Substitutions in a Minibinder Directed at Dynein Light Chain Tctex-type 1

A lone tryptophan, lying just past the end of a strand, marks the site examined here on dynein light chain Tctex-type 1. A 69-residue minibinder was altered against this target, each design being made from, and compared with, the best so far, termed the reference. All structures and binding outcomes were computed, and none was measured.

Target sequence: MEDYQGAEETAFVVDEVSNIVKEAIESAIGGNAYQHSKVNQWTTNVVEQTLSQLTKLGKPFKYIVTCVIMQKNGAGLHTASSCFWDSSTDGSCTVRWENKTMYCIVSAFGLSI

Starting binder: GKTVTVTITAGVDDDGDISFFSANLNVDDDDDKEEFKKAFNYKFKKVKKGRKNKRIVEATQTVTAKKSQ

Here is the predicted structure of the unmutated complex.
Amino acid sequence: MEDYQGAEETAFVVDEVSNIVKEAIESAIGGNAYQHSKVNQWTTNVVEQTLSQLTKLGKPFKYIVTCVIMQKNGAGLHTASSCFWDSSTDGSCTVRWENKTMYCIVSAFGLSI
Amino acid sequence: GKTVTVTITAGVDDDGDISFFSANLNVDDDDDKEEFKKAFNYKFKKVKKGRKNKRIVEATQTVTAKKSQ
Repeated sequence: MEDYQGAEETAFVVDEVSNIVKEAIESAIGGNAYQHSKVNQWTTNVVEQTLSQLTKLGKPFKYIVTCVIMQKNGAGLHTASSCFWDSSTDGSCTVRWENKTMYCIVSAFGLSI
Repeated sequence: GKTVTVTITAGVDDDGDISFFSANLNVDDDDDKEEFKKAFNYKFKKVKKGRKNKRIVEATQTVTAKKSQ
């Protein structure tokens, strides 16, 4: 009972959120090389699709989705994050996606309601 | 190197509703600031305004790319 009781239905499940994010990134920018003129449209599409799919989970969270796309220019990418919130009730998921020409970093934050 | 810092601050009431929201994009390279503004976006489903806040939630993500010298 313990491994299926309610917790999965109401919890922030990182793998579930991560898959939604990965699919949104691939749908919006998969197969493309970086284009400066498209990046605003791409980030918009990613956050809108991600939020829509997260909302369909029907879980008791309010979601905030952020997306940044960075062109690769031979430099490495370093990321760091910090949160000041209640880790027992809120969740987060950060997906680092890349292809040959760009990085796409998406964070999804679930604020428990 | 080029650093993009995203700071998200939200006020959350007793019901878990977002009572206010702020997202701040800080770019340390002025030459690229407008380009990074286009490269960053966010979205959330806004709910009712202006309840008394029970907690403030802050999340910061920093992304740094350094050019080869």

(1) After Ile18→Ala/Lys66→Met, the binder was predicted to hold the target more loosely than the starting design, which remained the reference. Neither could be placed reliably on the target, so contacts offered no explanation for the effect of these loop and strand substitutions.

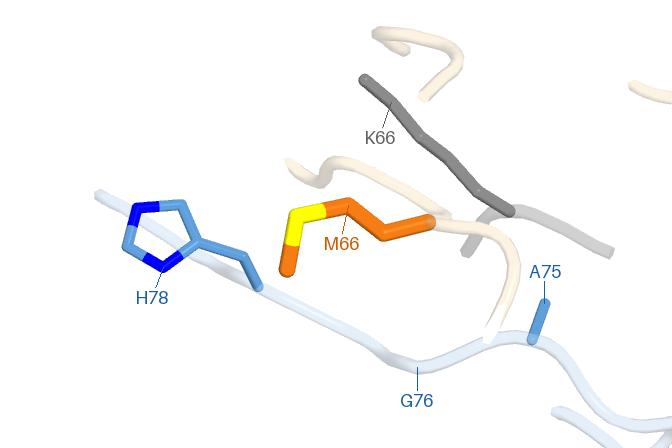
Lys66→Met with target Ala75, Gly76 and His78, the old side chain in gray, the new in orange and target residues in blue. Only one of the repeated predictions is pictured each time, with dashes for its possible hydrogen bonds; a bond that most other predictions lack is treated as absent in the text.

(2) When Glu58→Lys/Val63→Phe was assessed, the binder far outperformed the reference in predicted binding and replaced it. A well-defined complex emerged, with the binder's fourth strand paired to a target strand. Lys58 formed a backbone hydrogen bond with target Phe84, and Phe63 rested against target Val68 and Ile105. The ring plausibly filled hydrophobic space beyond valine's reach, although the charge reversal may also have contributed.

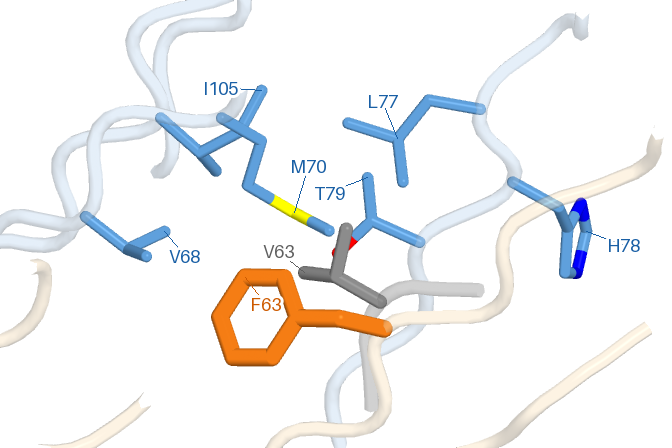
Val63→Phe among target Val68, Met70, Leu77, His78, Thr79 and Ile105.

(3) Ala39→Ser/Asn41→Lys was evaluated for its effect on binding, and the prediction was strongly unfavorable. In the reference, binder Ala39 and Asn41 made backbone hydrogen bonds with target Ile69 and Cys67, respectively, and Asn41 also touched target Thr43 and hydrogen-bonded to Thr44. The variant had no reliable placement, suggesting sensitivity where the binder's helix meets its third strand.

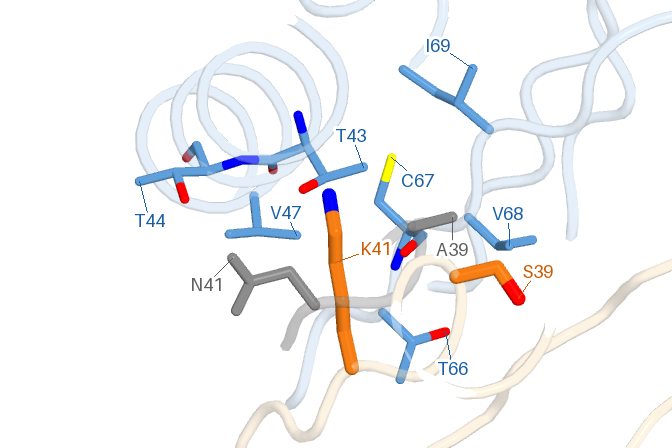
Ala39→Ser/Asn41→Lys, overlaid on the reference pose, with target Thr43, Thr44, Cys67 and Ile69.

(4) The Asp17→Ala/Ile56→Met mutant was expected to bind less avidly than the reference. Alanine removed the salt bridge from binder loop residue Asp17 to target Lys62, while Met56 only grazed target Phe84 from a position previously out of steady contact. Target Thr79 gained contact with binder Phe63 but lost its hydrogen bond to the backbone of binder Thr62. The missing charge pair was a likely cost.

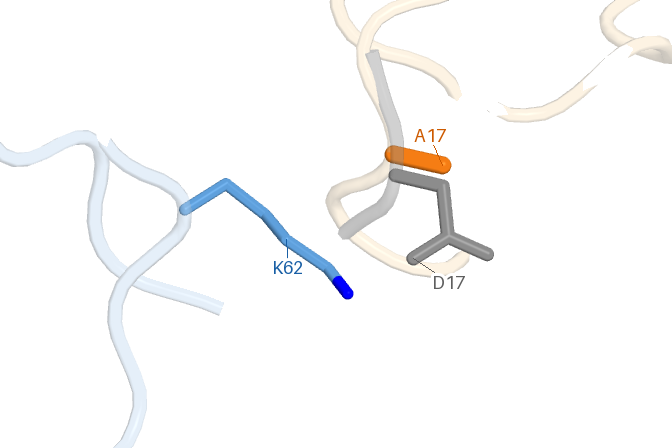
Asp17→Ala beside target Lys62.

(5) For the Asn26→Asp/Asn41→Lys variant, the modelled interface bound worse. Binder position 26 made no lasting target contact in either form. Lys41 kept the backbone pairing and reached target Asn40 and Val47, but gave up the hydrogen bond to Thr44, which a short amide may suit better. Contacts at target Thr79 shifted as in design 4.

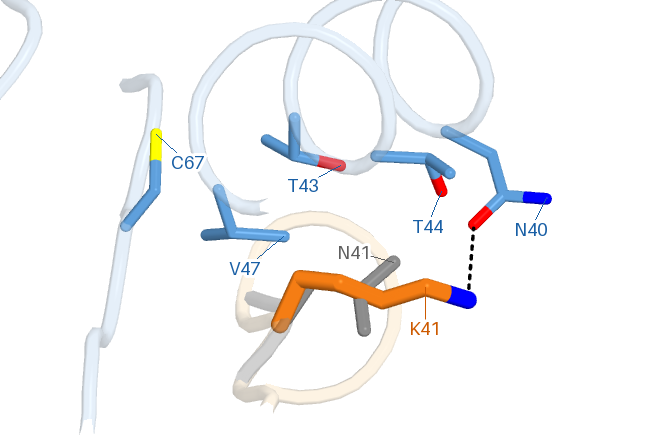
Asn41→Lys with target Asn40, Thr43, Thr44, Val47 and Cys67.

(6) After Phe36→Leu/Phe40→Gly/Lys67→Asn, the predicted hold on the target was far looser. Binder Phe36 and Phe40 had covered target Val68, with Phe40 also on Thr66, whereas binder Lys67 had only brushed target Asn73 and Ala75. No dependable complex remained. Lost aromatic packing and a flexible glycine within a strand were both plausible causes.

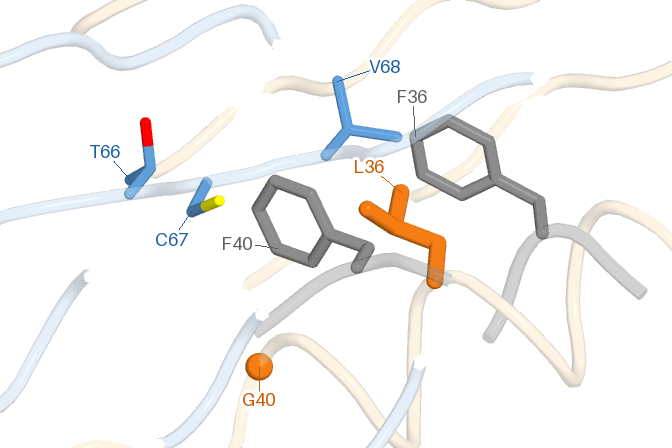
Phe36→Leu/Phe40→Gly, overlaid on the reference pose, with target Thr66, Cys67 and Val68.

(7) On assessment of Ala39→Ser/Arg55→Leu/Phe63→Leu, computed binding fell far below that of the reference, and the binder's placement became uncertain. Binder Arg55 had formed a salt bridge with target Asp90 and a hydrogen bond to the backbone of Ser112, neither available to a leucine side chain. Their loss could not be separated from removal of the Phe63 ring or the serine introduced beside target Ile69.

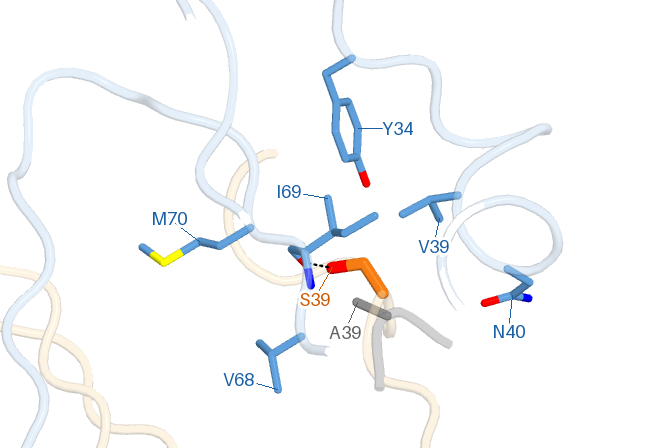
Ala39→Ser with target Tyr34, Val39, Asn40, Val68, Ile69 and Met70.

(8) Evaluation of Phe40→His/Phe44→Leu/Ala59→Met returned an unfavorable binding prediction. His40 kept target Val68 but lost Thr66, Leu44 still met target Ile64, and Met59 added Ile64 to alanine's contacts with target Cys83 and Phe109. The shift at target Thr79 recurred. The smaller, more polar ring at position 40 may have cost more than methionine supplied.

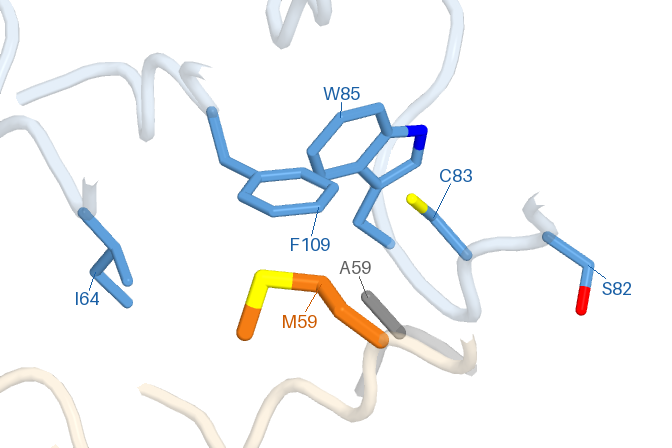
Ala59→Met with target Ile64, Cys83, Trp85 and Phe109.

(9) The Lys46→Asn/Ala59→Ile mutant was expected to bind more avidly and became the reference. Binder position 46 had no persistent target contact before or after. Ile59 met target Cys83 and Phe109, as alanine had, while binder Gln61 gained packing against target Thr66, and binder Phe63 against target Thr79. Isoleucine, larger and well suited to strands, probably fitted this hydrophobic patch more fully.

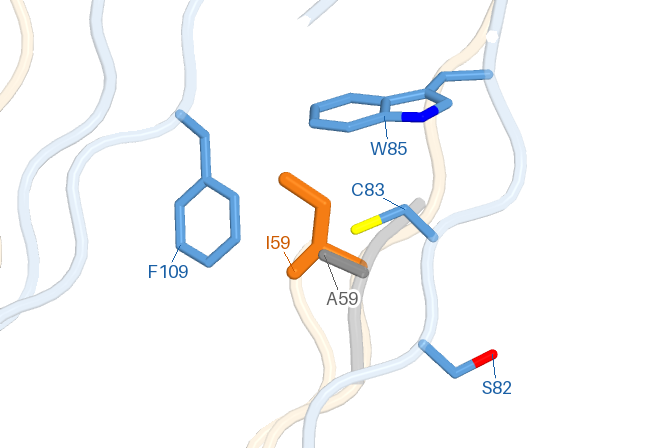
Ala59→Ile with target Ser82, Cys83, Trp85 and Phe109.

(10) For Phe21→Asn/Lys43→Ala, the interface was computed to bind worse. Asn21 lost the ring's contact with target Ile64. Binder Lys43 had lain along target helix residues Val47, Glu48 and Leu51, of which alanine reached only Val47, though backbone pairing with target Val65 survived. Binder Phe40 also left target Val68. Both substitutions apparently reduced nonpolar burial.

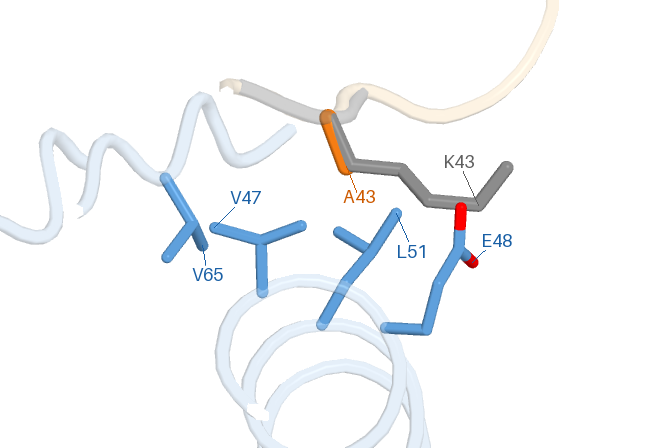
Lys43→Ala with target Val47, Glu48, Leu51 and Val65.

(11) After Lys43→Phe/Thr60→Ile, the binder was predicted to grip more loosely. Phe43 retained target Val47 and Leu51 but not Glu48, and Ile60 preserved the backbone bond to target Ser82. Binder Phe44 came away from target Ile64, so added hydrophobicity seemed to come at the expense of existing packing.

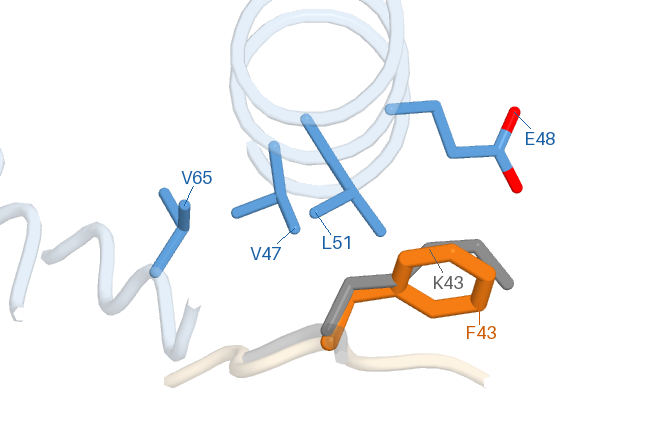
Lys43→Phe with target Val47, Glu48, Leu51 and Val65.

(12) Assessed with Asn41→Lys/Lys43→Phe, the binder underperformed the reference in modelled binding. Lys41 hydrogen-bonded to target Asn40 in place of Thr44, Phe43 lacked the contact with target Glu48, and binder Phe44 again left target Ile64. Backbone pairing persisted at both substituted positions, which pointed to side-chain fit.

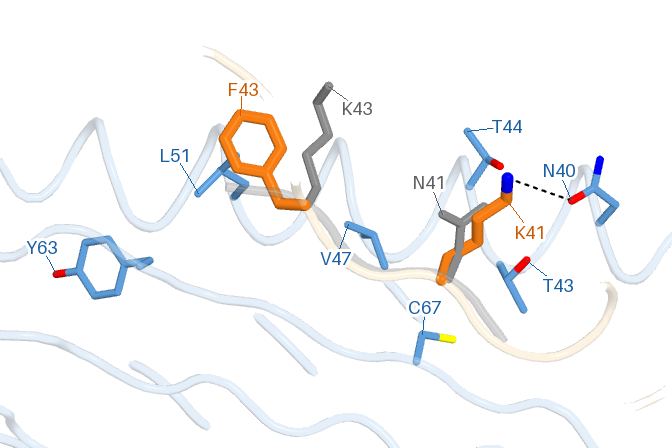
Asn41→Lys/Lys43→Phe with target Asn40, Thr43, Thr44, Val47 and Leu51.

(13) Phe21→Leu/Lys43→Phe was evaluated, and its predicted effect on binding was unfavorable. Leu21 lost target Ile64, and Phe43 moved from the target helix and Val65 to Ile64 and Thr66. Binder Phe20 and Phe36 picked up target Ile64 and Met70, respectively, but binder Ala39 lost target Ile69, and Asn41 lost target Thr43 and Thr44. The third strand appeared to have slipped.

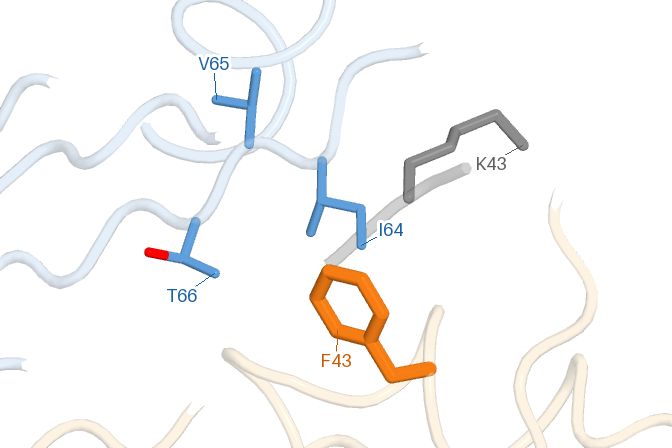
Lys43→Phe, with the old binder overlaid on the new pose, beside target Ile64, Val65 and Thr66.

(14) The Asn41→Lys/Lys43→Phe/Ala65→Val mutant was expected to bind less avidly. Phe43 reproduced lysine's contacts, Val65 remained only lightly engaged around target Ala75 to Leu77, and it grazed target Met70, which binder Phe36 now met. The evident loss, and a likely cause, was again the hydrogen bond from binder position 41 to target Thr44.

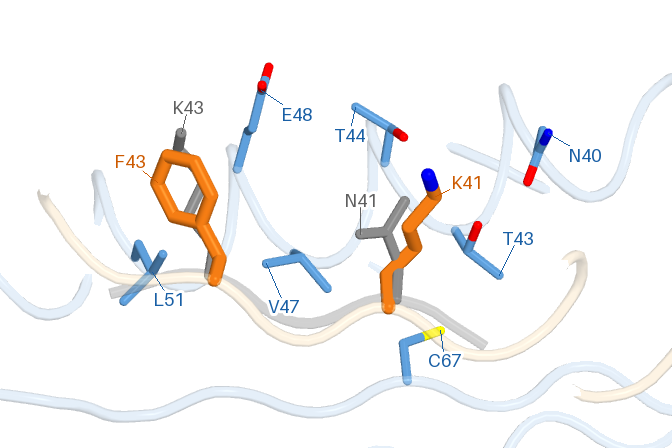
Asn41→Lys/Lys43→Phe with target Thr43, Thr44, Val47, Glu48 and Leu51.

(15) For Phe21→Leu/Phe40→Glu, the modelled interface bound far worse, and no trustworthy arrangement was found. The original rings had covered target Ile64, Thr66 and Val68. Glutamate would bring a charge onto this largely nonpolar strand surface, probably compounding any packing lost at binder position 21.

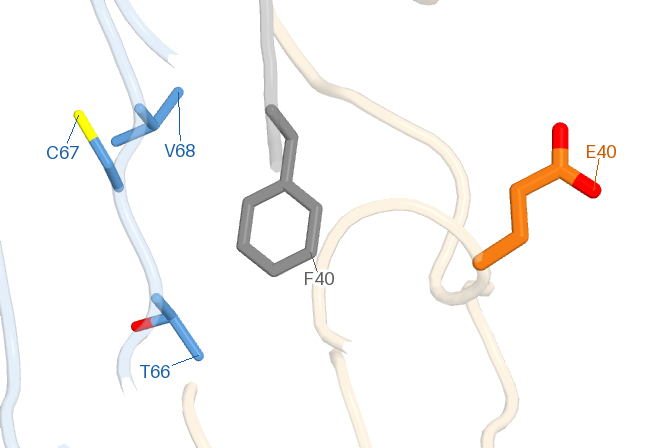
Phe40→Glu, overlaid on the reference pose, with target Thr66, Cys67 and Val68.

(16) After Val12→Leu/Lys43→Phe/Lys48→Gly, the binder was predicted to hold the target more tightly and became the reference. Leu12 kept target Leu111, and Phe43 kept target Val47, Glu48, Leu51 and Val65. Whereas binder Lys48 had lacked a stable partner, the backbones of Gly48 and Gly16 now hydrogen-bonded to target Lys62. Binder Asn46 also settled against that lysine, and binder Lys45 against target Leu51. Glycine may have let the loop close in while removing a like charge, though its contribution was not isolated.

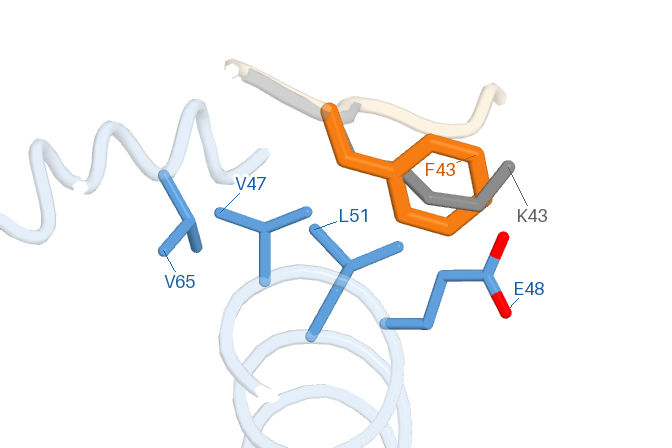
Lys43→Phe beside target Val47, Glu48, Leu51 and Val65.

(17) When Ala39→Ser/Thr60→Ile was assessed, predicted binding fell short of the reference. Both positions kept their backbone bonds, Ser39 added a hydrogen bond to the backbone of target Ile69, and binder Ile60 and Lys58 packed against target Phe84. Only the contact of binder Ile18 with target Ile64 disappeared, so the contacts did not readily explain the result.

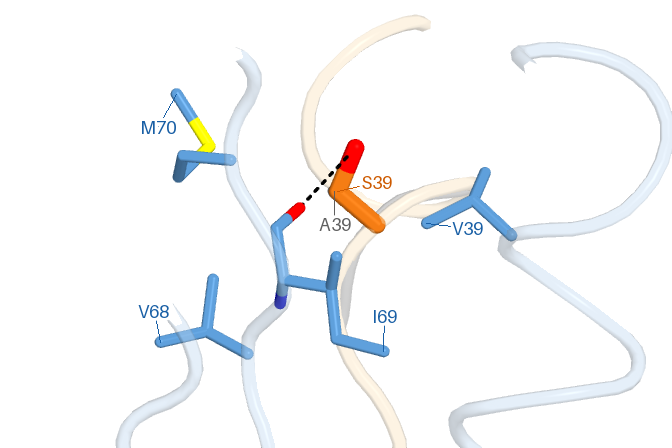
Ala39→Ser with target Val39, Val68, Ile69 and Met70.

(18) Evaluation of Tyr42→Leu/Lys45→Ile/Thr60→Ile gave an unfavorable binding prediction. Leu42 still met target Thr66, but Ile45 merely skimmed target Leu51 and Tyr63, where lysine had lain against Leu51. Binder Ile18 lost target Ile64, and binder Asn46 lost target Lys62. These weakened loop contacts may have outweighed the packing that Ile60 and Lys58 again gained on target Phe84.

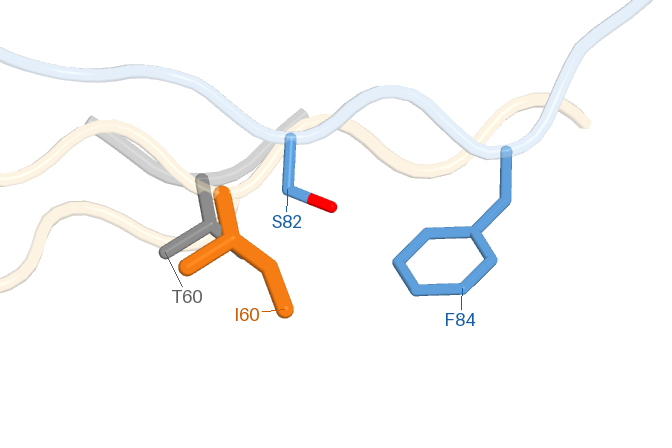
Thr60→Ile with target Ser82 and Phe84.

(19) The Asn41→Lys/Lys45→Ile mutant was expected to bind less avidly than the reference. Ile45 maintained contact with target Leu51, while Lys41 gained target Val47 and forfeited the hydrogen bond to Thr44. Binder Leu12 reached target Lys62, but binder Tyr42 left target Thr66. The result was consistent with a preference for asparagine at position 41.

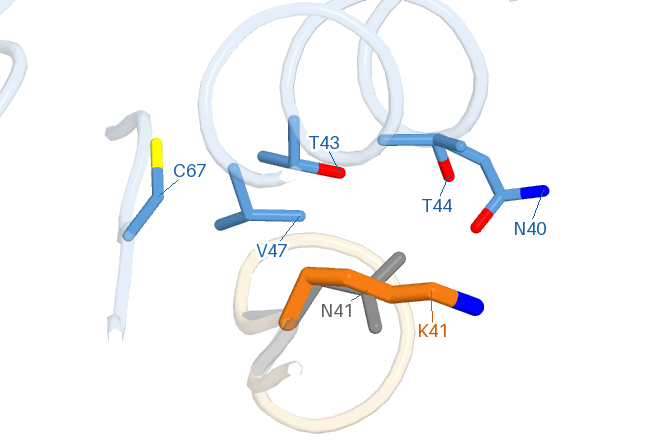
Asn41→Lys with target Asn40, Thr43, Thr44, Val47 and Cys67.

Design 16 was the best overall, with a confidently modelled interface and far better predicted binding than the start. It carried Val12→Leu/Lys43→Phe/Lys46→Asn/Lys48→Gly/Glu58→Lys/Ala59→Ile/Val63→Phe.

Final binder: GKTVTVTITAGLDDDGDISFFSANLNVDDDDDKEEFKKAFNYFFKNVGKGRKNKRIVKITQTFTAKKSQ

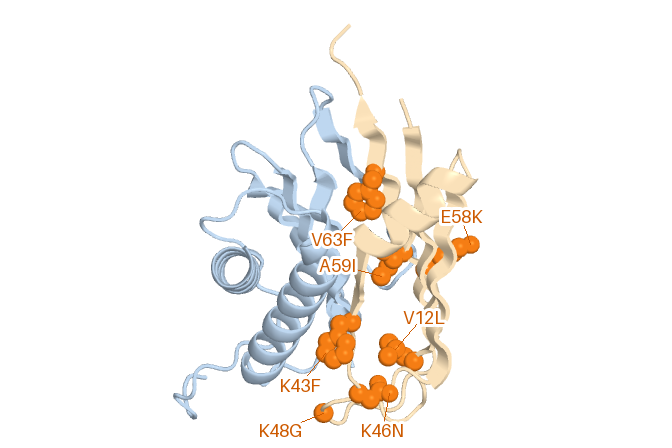
The whole final complex, with the target in pale blue, the binder in pale orange and side chains that differ from the start as orange spheres.

Because substitutions always came in groups, preferences at single positions remain inferences. The predictions favored a binder that paired its backbone with the target's strands, using positions 39 to 43 along target Ile69 to Val65 and positions 58 to 66 along target Phe84 to Gly76. Hydrophobic side chains covered the adjoining surface: binder Phe21 on target Ile64, binder Phe36, Phe40 and Phe63 around target Val68, and binder Ile59 on target Cys83 and Phe109. The favored polar residues were binder Asp17 and a loop glycine at 48 for target Lys62, binder Arg55 for target Asp90, and binder Asn41 for target Thr44. Binder position 43 suited a side chain long enough to lie along the target helix, although phenylalanine was part of an improvement only alongside Leu12 and Gly48.

The predictions disfavored designs that made the binder's interface phenylalanines smaller or polar, or removed its salt bridges. They also went against every design carrying Ser39, Lys41, Ile45 or Ile60 in the binder, even where those residues added contacts.